Shaping a nanobody against copper resistance protein B

Our target is copper resistance protein B from Pseudomonadaceae: MKRLMIPLLLMASASAAAEQMRHSMHHGYFYGLEADALEYRFGDSGEELGYWSTEAWWGTDELKALWLSEAEYSFDHDSWETLDNRLALQTPVSDFIDLRGGLRFDTPDGENRQYAFVGLNGLLPYWLEMDSNLYVNEYGDVSLDLALEYELLLTNRLHLTPELELDAALSDDEAVGVGRGLSGMEAGLRLSYDLVDRSIVPYVGVHYERAFGRTADFAADEGEDRDGWFAVTGVRLMF

Our starting nanobody, numbered sequentially like the target, is: DVQLQASGGGSVQAGGSLRLSCVASQNISSFLTVGWYRQVPGSQRERVALISGDSTYYAGSVEGRFTISRDNAKNSIYLQMNNLKPEDSAVYYCRAFLGVFYWGQGTQVTVSS

Predicted structure:
């Protein structure tokens, strides 16, 4: 909690400075703070998890600095299952696609890892949102992920959002429970209601996650399930 | 400050039934999850039944025999335990969750064979 609050305060300070520079340089300086998910997950094995995905960014249309934070907390075990923070620079490479590059720091309960990464983020045809990244950790292990999301506008305020995430690794990293090959997938379907012009968007939904191959074997060796269904409730926030 | 008061424990013969009750000091509809745990001395506390919104969880060993319910008007959580077995003997705790855990006092359930 305190770690996330400190970045938010720094972002607010940077935003004020960026706004002043924007007026003087004739380039648009932009900033934003978004919680893509502040979410409670109730699993089919009785798991009680908290999940967040947040981002802060500032810069110009041509170059943005980003702080991305994602975590999963187990209330059952009082432990961080995942906790990663990414610091990146982003630049558009087309009207709809941005290129990112930076560093990722994983600090869950357990083994830490650090990565350098590059990624693509943006819109594909038919308004399919895409985020794809390639990572190399401090030991030279290579991994990648792909996230896809599509928003169905049932009404102006009621939206249904299917999503899919896939993770893969080119080598084992047993200390953090990652196996070579397809590591896992997550799929979700969330029904959201836009309360205040996309600033506050509560939602409910279902979420599925599954580990594969050696990643699933490592999970099973630790006594964990290979897959799980979750009822989810949460909120999206945009500054 | 949340207070949870569990009651309804006792001794029964195998095959019997008991109903546990837990009364909360505040509106139970405000919690993300409420439910029941149990603990045999020398063992870890285990989940028995949880309810979150309209979703329920039951431990495999009690599914089909136990039913969790809540009554928001009475700020109460119930565990109906049917077809009790000696292995169900334990101290049963109610628990509520809203960012932090709130535990009730235990109530002893003893099932004779």
């Amino acid at each position: 909690m305190k770690r996330l609050m400190i970045p938010l305060l720094l972002m607010a300070s940077a935003s004020a400075a960026a706004e002043q520079m924007r007026h003087s340089m004739h380039h648009g300086y932009f900033y934003g703070l978004e919680a893509d998910a502040l979410e409670y997950r109730f699993g089919d094995s009785g798991e009680e998890l908290g999940y967040w995905s947040t981002e802060a960014w500032w810069g110009t249309d041509e170059l943005k600095a980003l702080w991305l934070s994602e975590a999963e907390y187990s209330f059952d075990h009082d432990s961080w299952e995942t906790l990663d923070n990414r610091l990146a620079l982003q630049t558009p490479v087309s009207d709809f696609i941005d290129l990112r590059g930076g560093l990722r720091f994983d600090t869950p309960d357990g083994e830490n890892r650090q990565y350098a990464f590059v990624g693509l983020n943006g819109l594909l045809p038919y308004w399919l949102e895409m985020d794809s990244n390639l990572y190399v950790n401090e030991y030279g292990d290579v991994s990648l992920d792909l996230a896809l999301e599509y928003e169905l506008l049932l009404t102006n305020r009621l939206h249904l959002t299917p999503e899919l995430e896939l993770d893969a690794a080119l080598s084992d990293d047993e200390a953090v429970g990652v196996g070579r090959g397809l590591s896992g997938m997550e799929a979700g379907l969330r029904l959201s209601y836009d309360l205040v012009d996309r600033s506050i968007v509560p939602y409910v939904g279902v979420h599925y996650e599954r580990a594969f191959g050696r990643t699933a074997d490592f999970a099973a060796d630790e006594g964990e399930d290979r897959d799980g269904w979750f009822a989810v409730t949460g909120v999206r926030l945009m500054f | 400050d949340v207070q949870l008061q569990a009651s309804g424990g006792g001794s029964v013969q195998a095959g019997g039934s008991l109903r546990l009750s837990c009364v909360a000091s505040q509106n139970i509809s405000s919690f993300l999850t409420v439910g029941w745990y149990r603990q045999v001395p020398g063992s870890q506390r285990e989940r028995v039944a949880l309810i979150s919104g309209d979703s329920t969880y039951y431990a495999g060993s009690v599914e089909g025999r136990f039913t969790i319910s809540r009554d928001n008007a009475k700020n109460s959580i119930y565990l109906q335990m049917n077809n009790l077995k000696p292995e169900d003997s334990a101290v049963y705790y109610c628990r509520a969750f809203l960012g932090v855990f709130y535990w009730g006092q235990g109530t002893q359930v003893t099932v004779s064979s």

Every structure and binding outcome here is a computed prediction rather than a measurement.

In this binder, G53L with T56W boosts predicted binding. Both sit in CDR2. Glycine 53 makes no steady contact, whereas leucine packs against the target's strand residues A231, V232 and T233. Position 56 only grazes target F42, before and after. The new packing is the likelier explanation, though the substitutions arrive together. This mutant becomes our baseline, the design to beat.

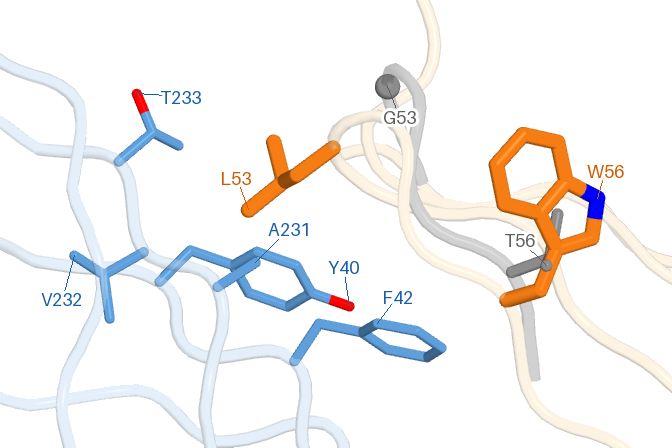
G53L and T56W near target Y40, F42 and A231 to T233, with old side chains gray, new ones orange and target residues blue. Throughout, dashed lines are the polar contacts of just the one model drawn; the text counts only contacts that most of the models share.

If we give the binder L50M and F97T, it will likely bind much worse. In the baseline, L50 in CDR2 rests on target F42, and F97 in CDR3 on target Y40 and F75. The mutant has no reliable pose. Losing a ring that lies against aromatic neighbours could be costly, but so could the more flexible methionine. We keep neither.

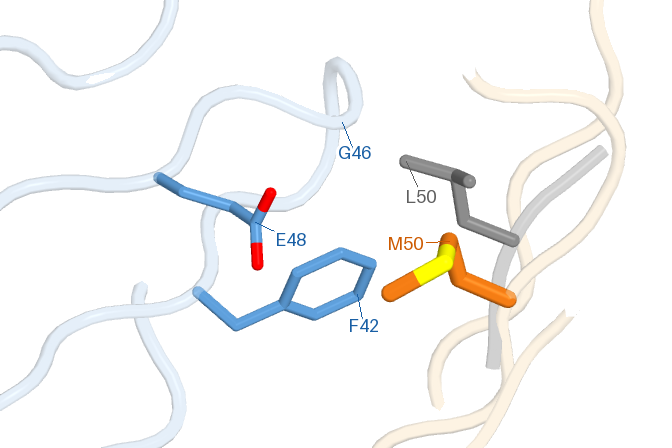
L50M beside target F42, G46 and E48.

The L53V mutant looks like a far weaker binder than the baseline, and the prediction cannot place it confidently. Valine is also hydrophobic, but it is shorter and branches closer to the backbone. We can infer that covering target A231 to T233 takes leucine's reach or shape. L53 stays.

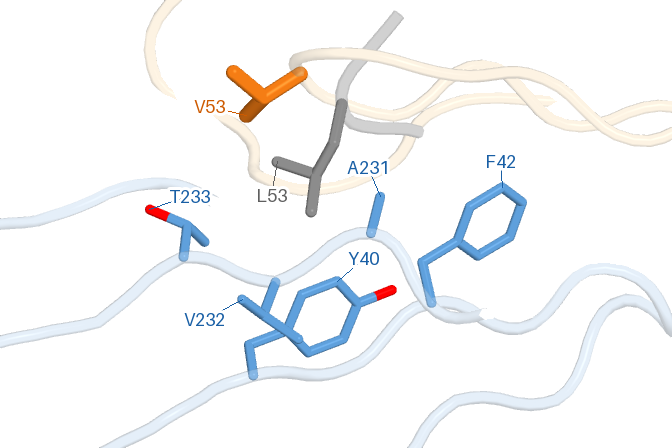
L53V beside target Y40, F42 and A231 to T233.

Set S55I with Y57N, both in CDR2, against the baseline, and the predicted advantage goes to the baseline. Isoleucine packs on target F42, as serine does. Asparagine trades tyrosine's packing on target S45 and G46 for contact with F42 and a hydrogen bond to the D44 backbone. Elsewhere, the binder's framework residue R47 loses its salt bridge to target D76 and its hydrogen bond to the G46 backbone, and binder T33 stops packing on target E48. Those losses may outweigh the gains.

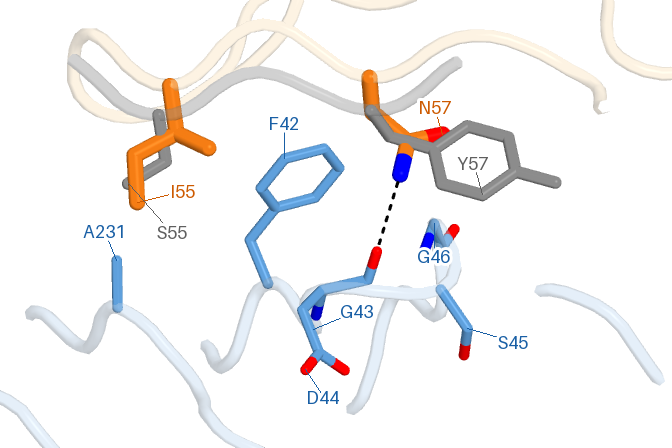
S55I and Y57N near target F42 to G46 and A231.

On its own, S52V sharply reduces predicted binding. This CDR2 serine sits against target F42, and with valine no convincing pose emerges. A greasier side chain might seem suited to a phenyl ring, but the spot may be too tight for it, or may need the hydroxyl. We keep serine.

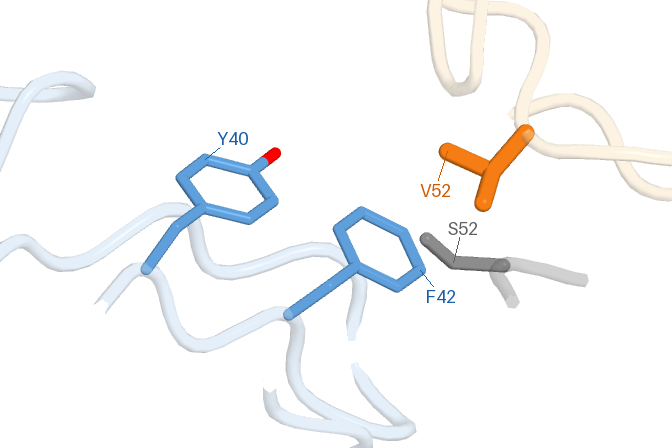
S52V beside target Y40 and F42.

Give the binder L50M and R95N, and we expect it to bind much worse, with no dependable pose. R95 in CDR3 forms a salt bridge with target E48, which a short, neutral asparagine cannot replace. But L50M again disturbs a contact with target F42, so we cannot blame the lost charge alone. The baseline stands.

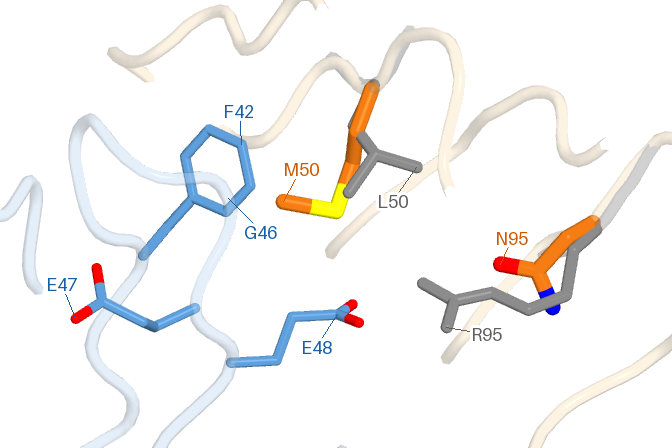
L50M and R95N near target F42 and G46 to E48, with the designs superimposed.

The mutant with I28L and S52Y looks far poorer than the baseline, and its placement is uncertain. I28 in CDR1 has no steady target contact, while S52 lies against target F42. Crowding by tyrosine would fit what we saw with valine, although I28L could also matter by affecting its own loop.

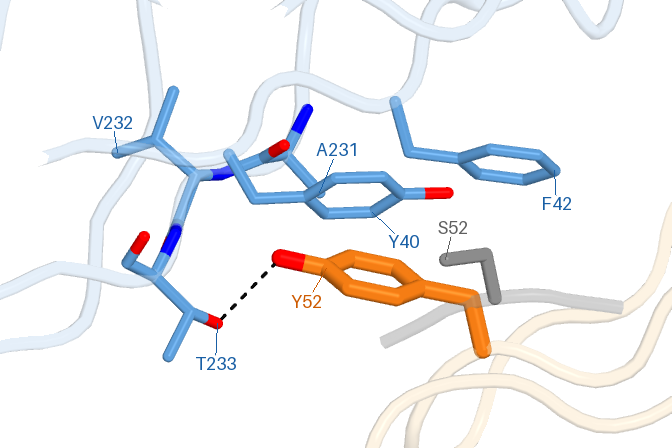
S52Y near target Y40, F42 and A231 to T233.

Between S55V and the baseline, the predicted advantage goes to the mutant. Both side chains pack on target F42, so the partner is unchanged. Valine probably offers that ring a better nonpolar surface. The similar isoleucine appeared in a weaker mutant, but there it came with Y57N. We carry V55 forward.

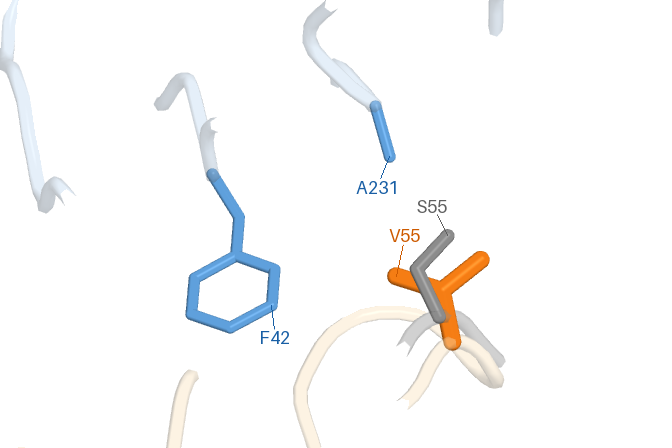
S55V beside target F42 and A231.

In this binder, T33S with G99F improves predicted binding. In CDR1, serine keeps threonine's hydrogen bond to target E48, while giving up its packing there and its hydrogen bond to target Y40. In CDR3, phenylalanine packs on target F75, which glycine only brushes. Binder S52 also gains a hydrogen bond to target Y40, and binder L50 gains contact with target G46. The added ring and the adjusted fit may both help, and we cannot divide the credit. Both substitutions join the baseline.

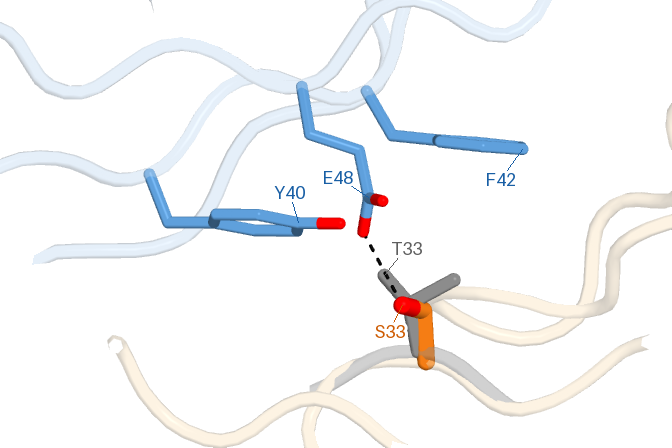
T33S beside target Y40, F42 and E48.

With Y57I and F99V, the binder will likely bind much worse. In the baseline, Y57 now spreads across target F42, D44, S45 and G46, while F99 meets target F75. The mutant yields no trustworthy pose. Both substitutions replace a broad ring with a smaller, branched side chain, so hydrophobicity alone seems insufficient at one or both positions.

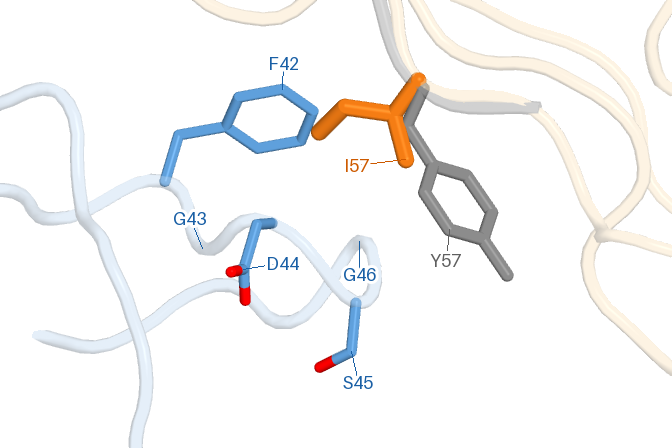
Y57I near target F42 to G46, with the designs superimposed.

The Y57R mutant looks like a much weaker binder than the baseline, and it docks differently. In place of tyrosine's packing, arginine forms salt bridges with target D44, D225 and D227, plus hydrogen bonds to S45 and the D227 backbone. These sound attractive, but they belong to another arrangement and apparently do not compensate for leaving the original one. Y57 stays.

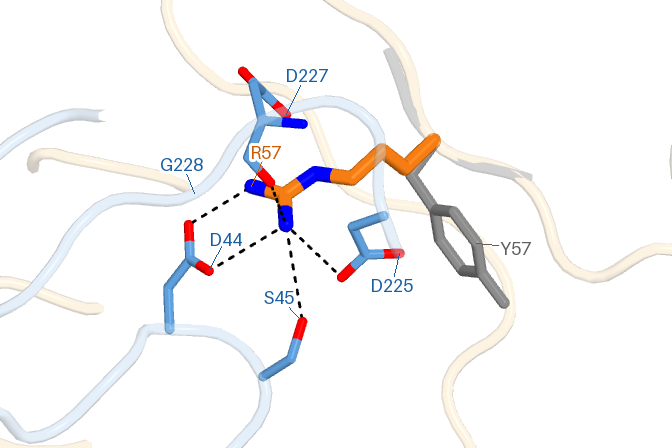
Y57R near target D44, S45, D225, D227 and G228, with the designs superimposed.

Compare Y57H plus F101L with the baseline, and the prediction favors the baseline. Histidine still packs on target F42, S45 and G46, and hydrogen bonds to the backbone from D44 to G46. In CDR3, however, leucine loses phenylalanine's hold on target F75, and binder L50 slips off target G46. The lost aromatic contact may explain the decline, so we cannot say how histidine would fare alone.

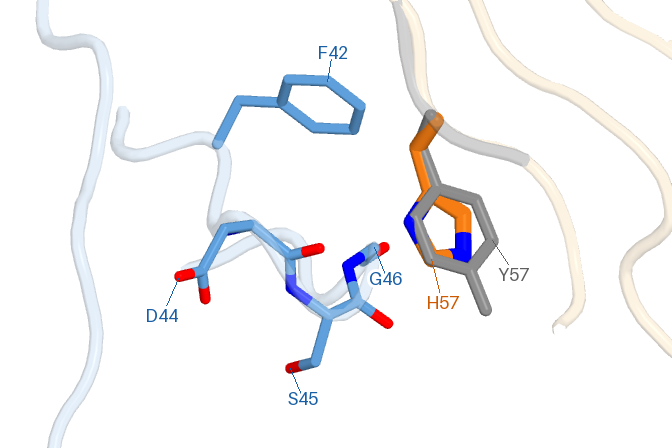
Y57H beside target F42, D44, S45 and G46.

In this binder, L50W greatly reduces predicted binding. Leucine fits against target F42 and G46, whereas tryptophan hydrogen bonds to target D227 in a different pose. The large indole probably cannot fit the space leucine occupies. We retain L50.

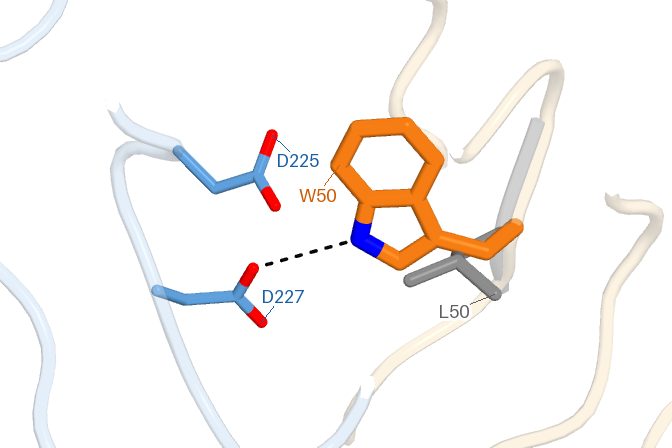
L50W near target D225 and D227, with the designs superimposed.

If the binder takes S33L and L50F, we expect much weaker binding. Leucine 33 packs on target F42 but cannot make serine's hydrogen bond to target E48. Phenylalanine 50 still touches target F42 and G46, yet the pose shifts. Binder L32 moves from target Y40 to F42 and T233, and binder Y37 gains a hydrogen bond to target E48. Meanwhile binder S52 loses its bond to target Y40, and binder R47 its bond to the target's S45 backbone. The extra bulk plausibly pushes the surfaces out of register, and we keep neither substitution.

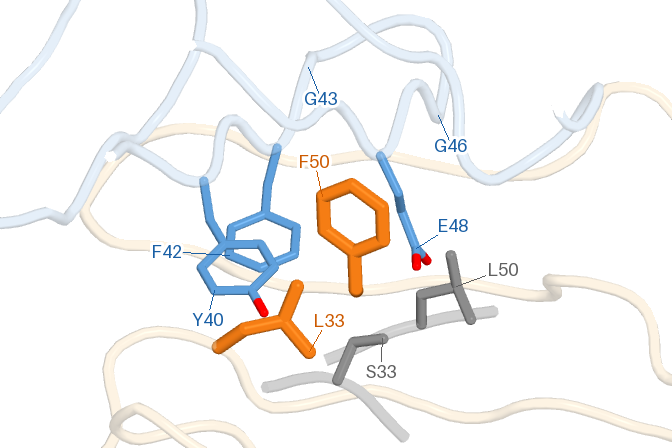
S33L and L50F near target Y40, F42, G43, G46 and E48.

The mutant carrying Y57D and F99N looks far weaker than the baseline, with no credible pose. Small polar groups replace the rings that cover target F42 and D44 to G46 on one side and target F75 on the other. Aspartate may also be repelled by target D44, though the pairing leaves the cause open.

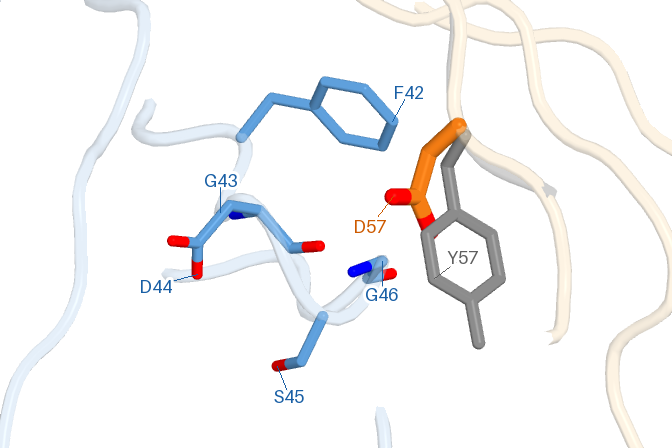
Y57D near target F42 to G46, with the designs superimposed.

Our best design, then, carries T33S, G53L, S55V, T56W and G99F. It is predicted to bind far better than the starting nanobody, with a confidently modelled interface.

Its sequence is: DVQLQASGGGSVQAGGSLRLSCVASQNISSFLSVGWYRQVPGSQRERVALISLDVWYYAGSVEGRFTISRDNAKNSIYLQMNNLKPEDSAVYYCRAFLFVFYWGQGTQVTVSS

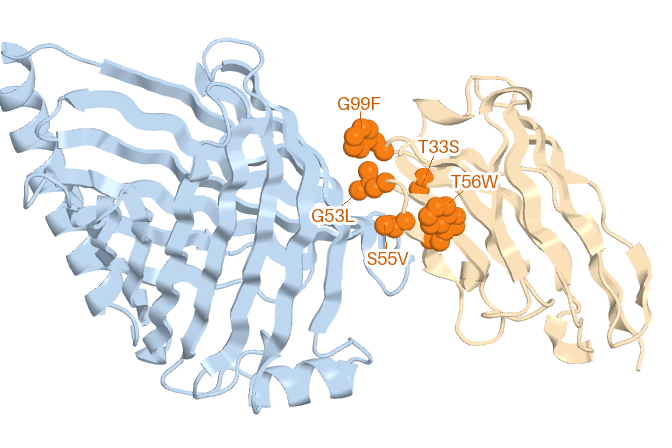
The final complex, with the target pale blue, the binder pale orange and side chains that differ from the start as orange spheres.

So what does this target want? The predictions favor closely fitted cover for its aromatic residues Y40, F42 and F75. Around target F42, that means leucine at binder position 50, serine at 52, valine at 55 and tyrosine at 57, whose ring extends over the target's D44 to G46. Binder L53 reaches target A231 to T233 and joins binder L32, S52 and F97 at target Y40. The CDR3 phenylalanines at 97, 99 and 101 gather around target F75.

The favored design also keeps polar partners for the target's acids. Binder S33 and R95 meet target E48, while binder R47 pairs with target D76 and hydrogen bonds to the S45 and G46 backbone.

The predictions argue against more bulk at binder positions 50 and 52, a shorter side chain at 53, and arginine at 57. They also discourage giving up the CDR3 rings or R95, though that evidence comes only from paired substitutions. Above all, they favor preserving the fit, since new salt bridges and hydrogen bonds do not rescue the mutants that dock another way.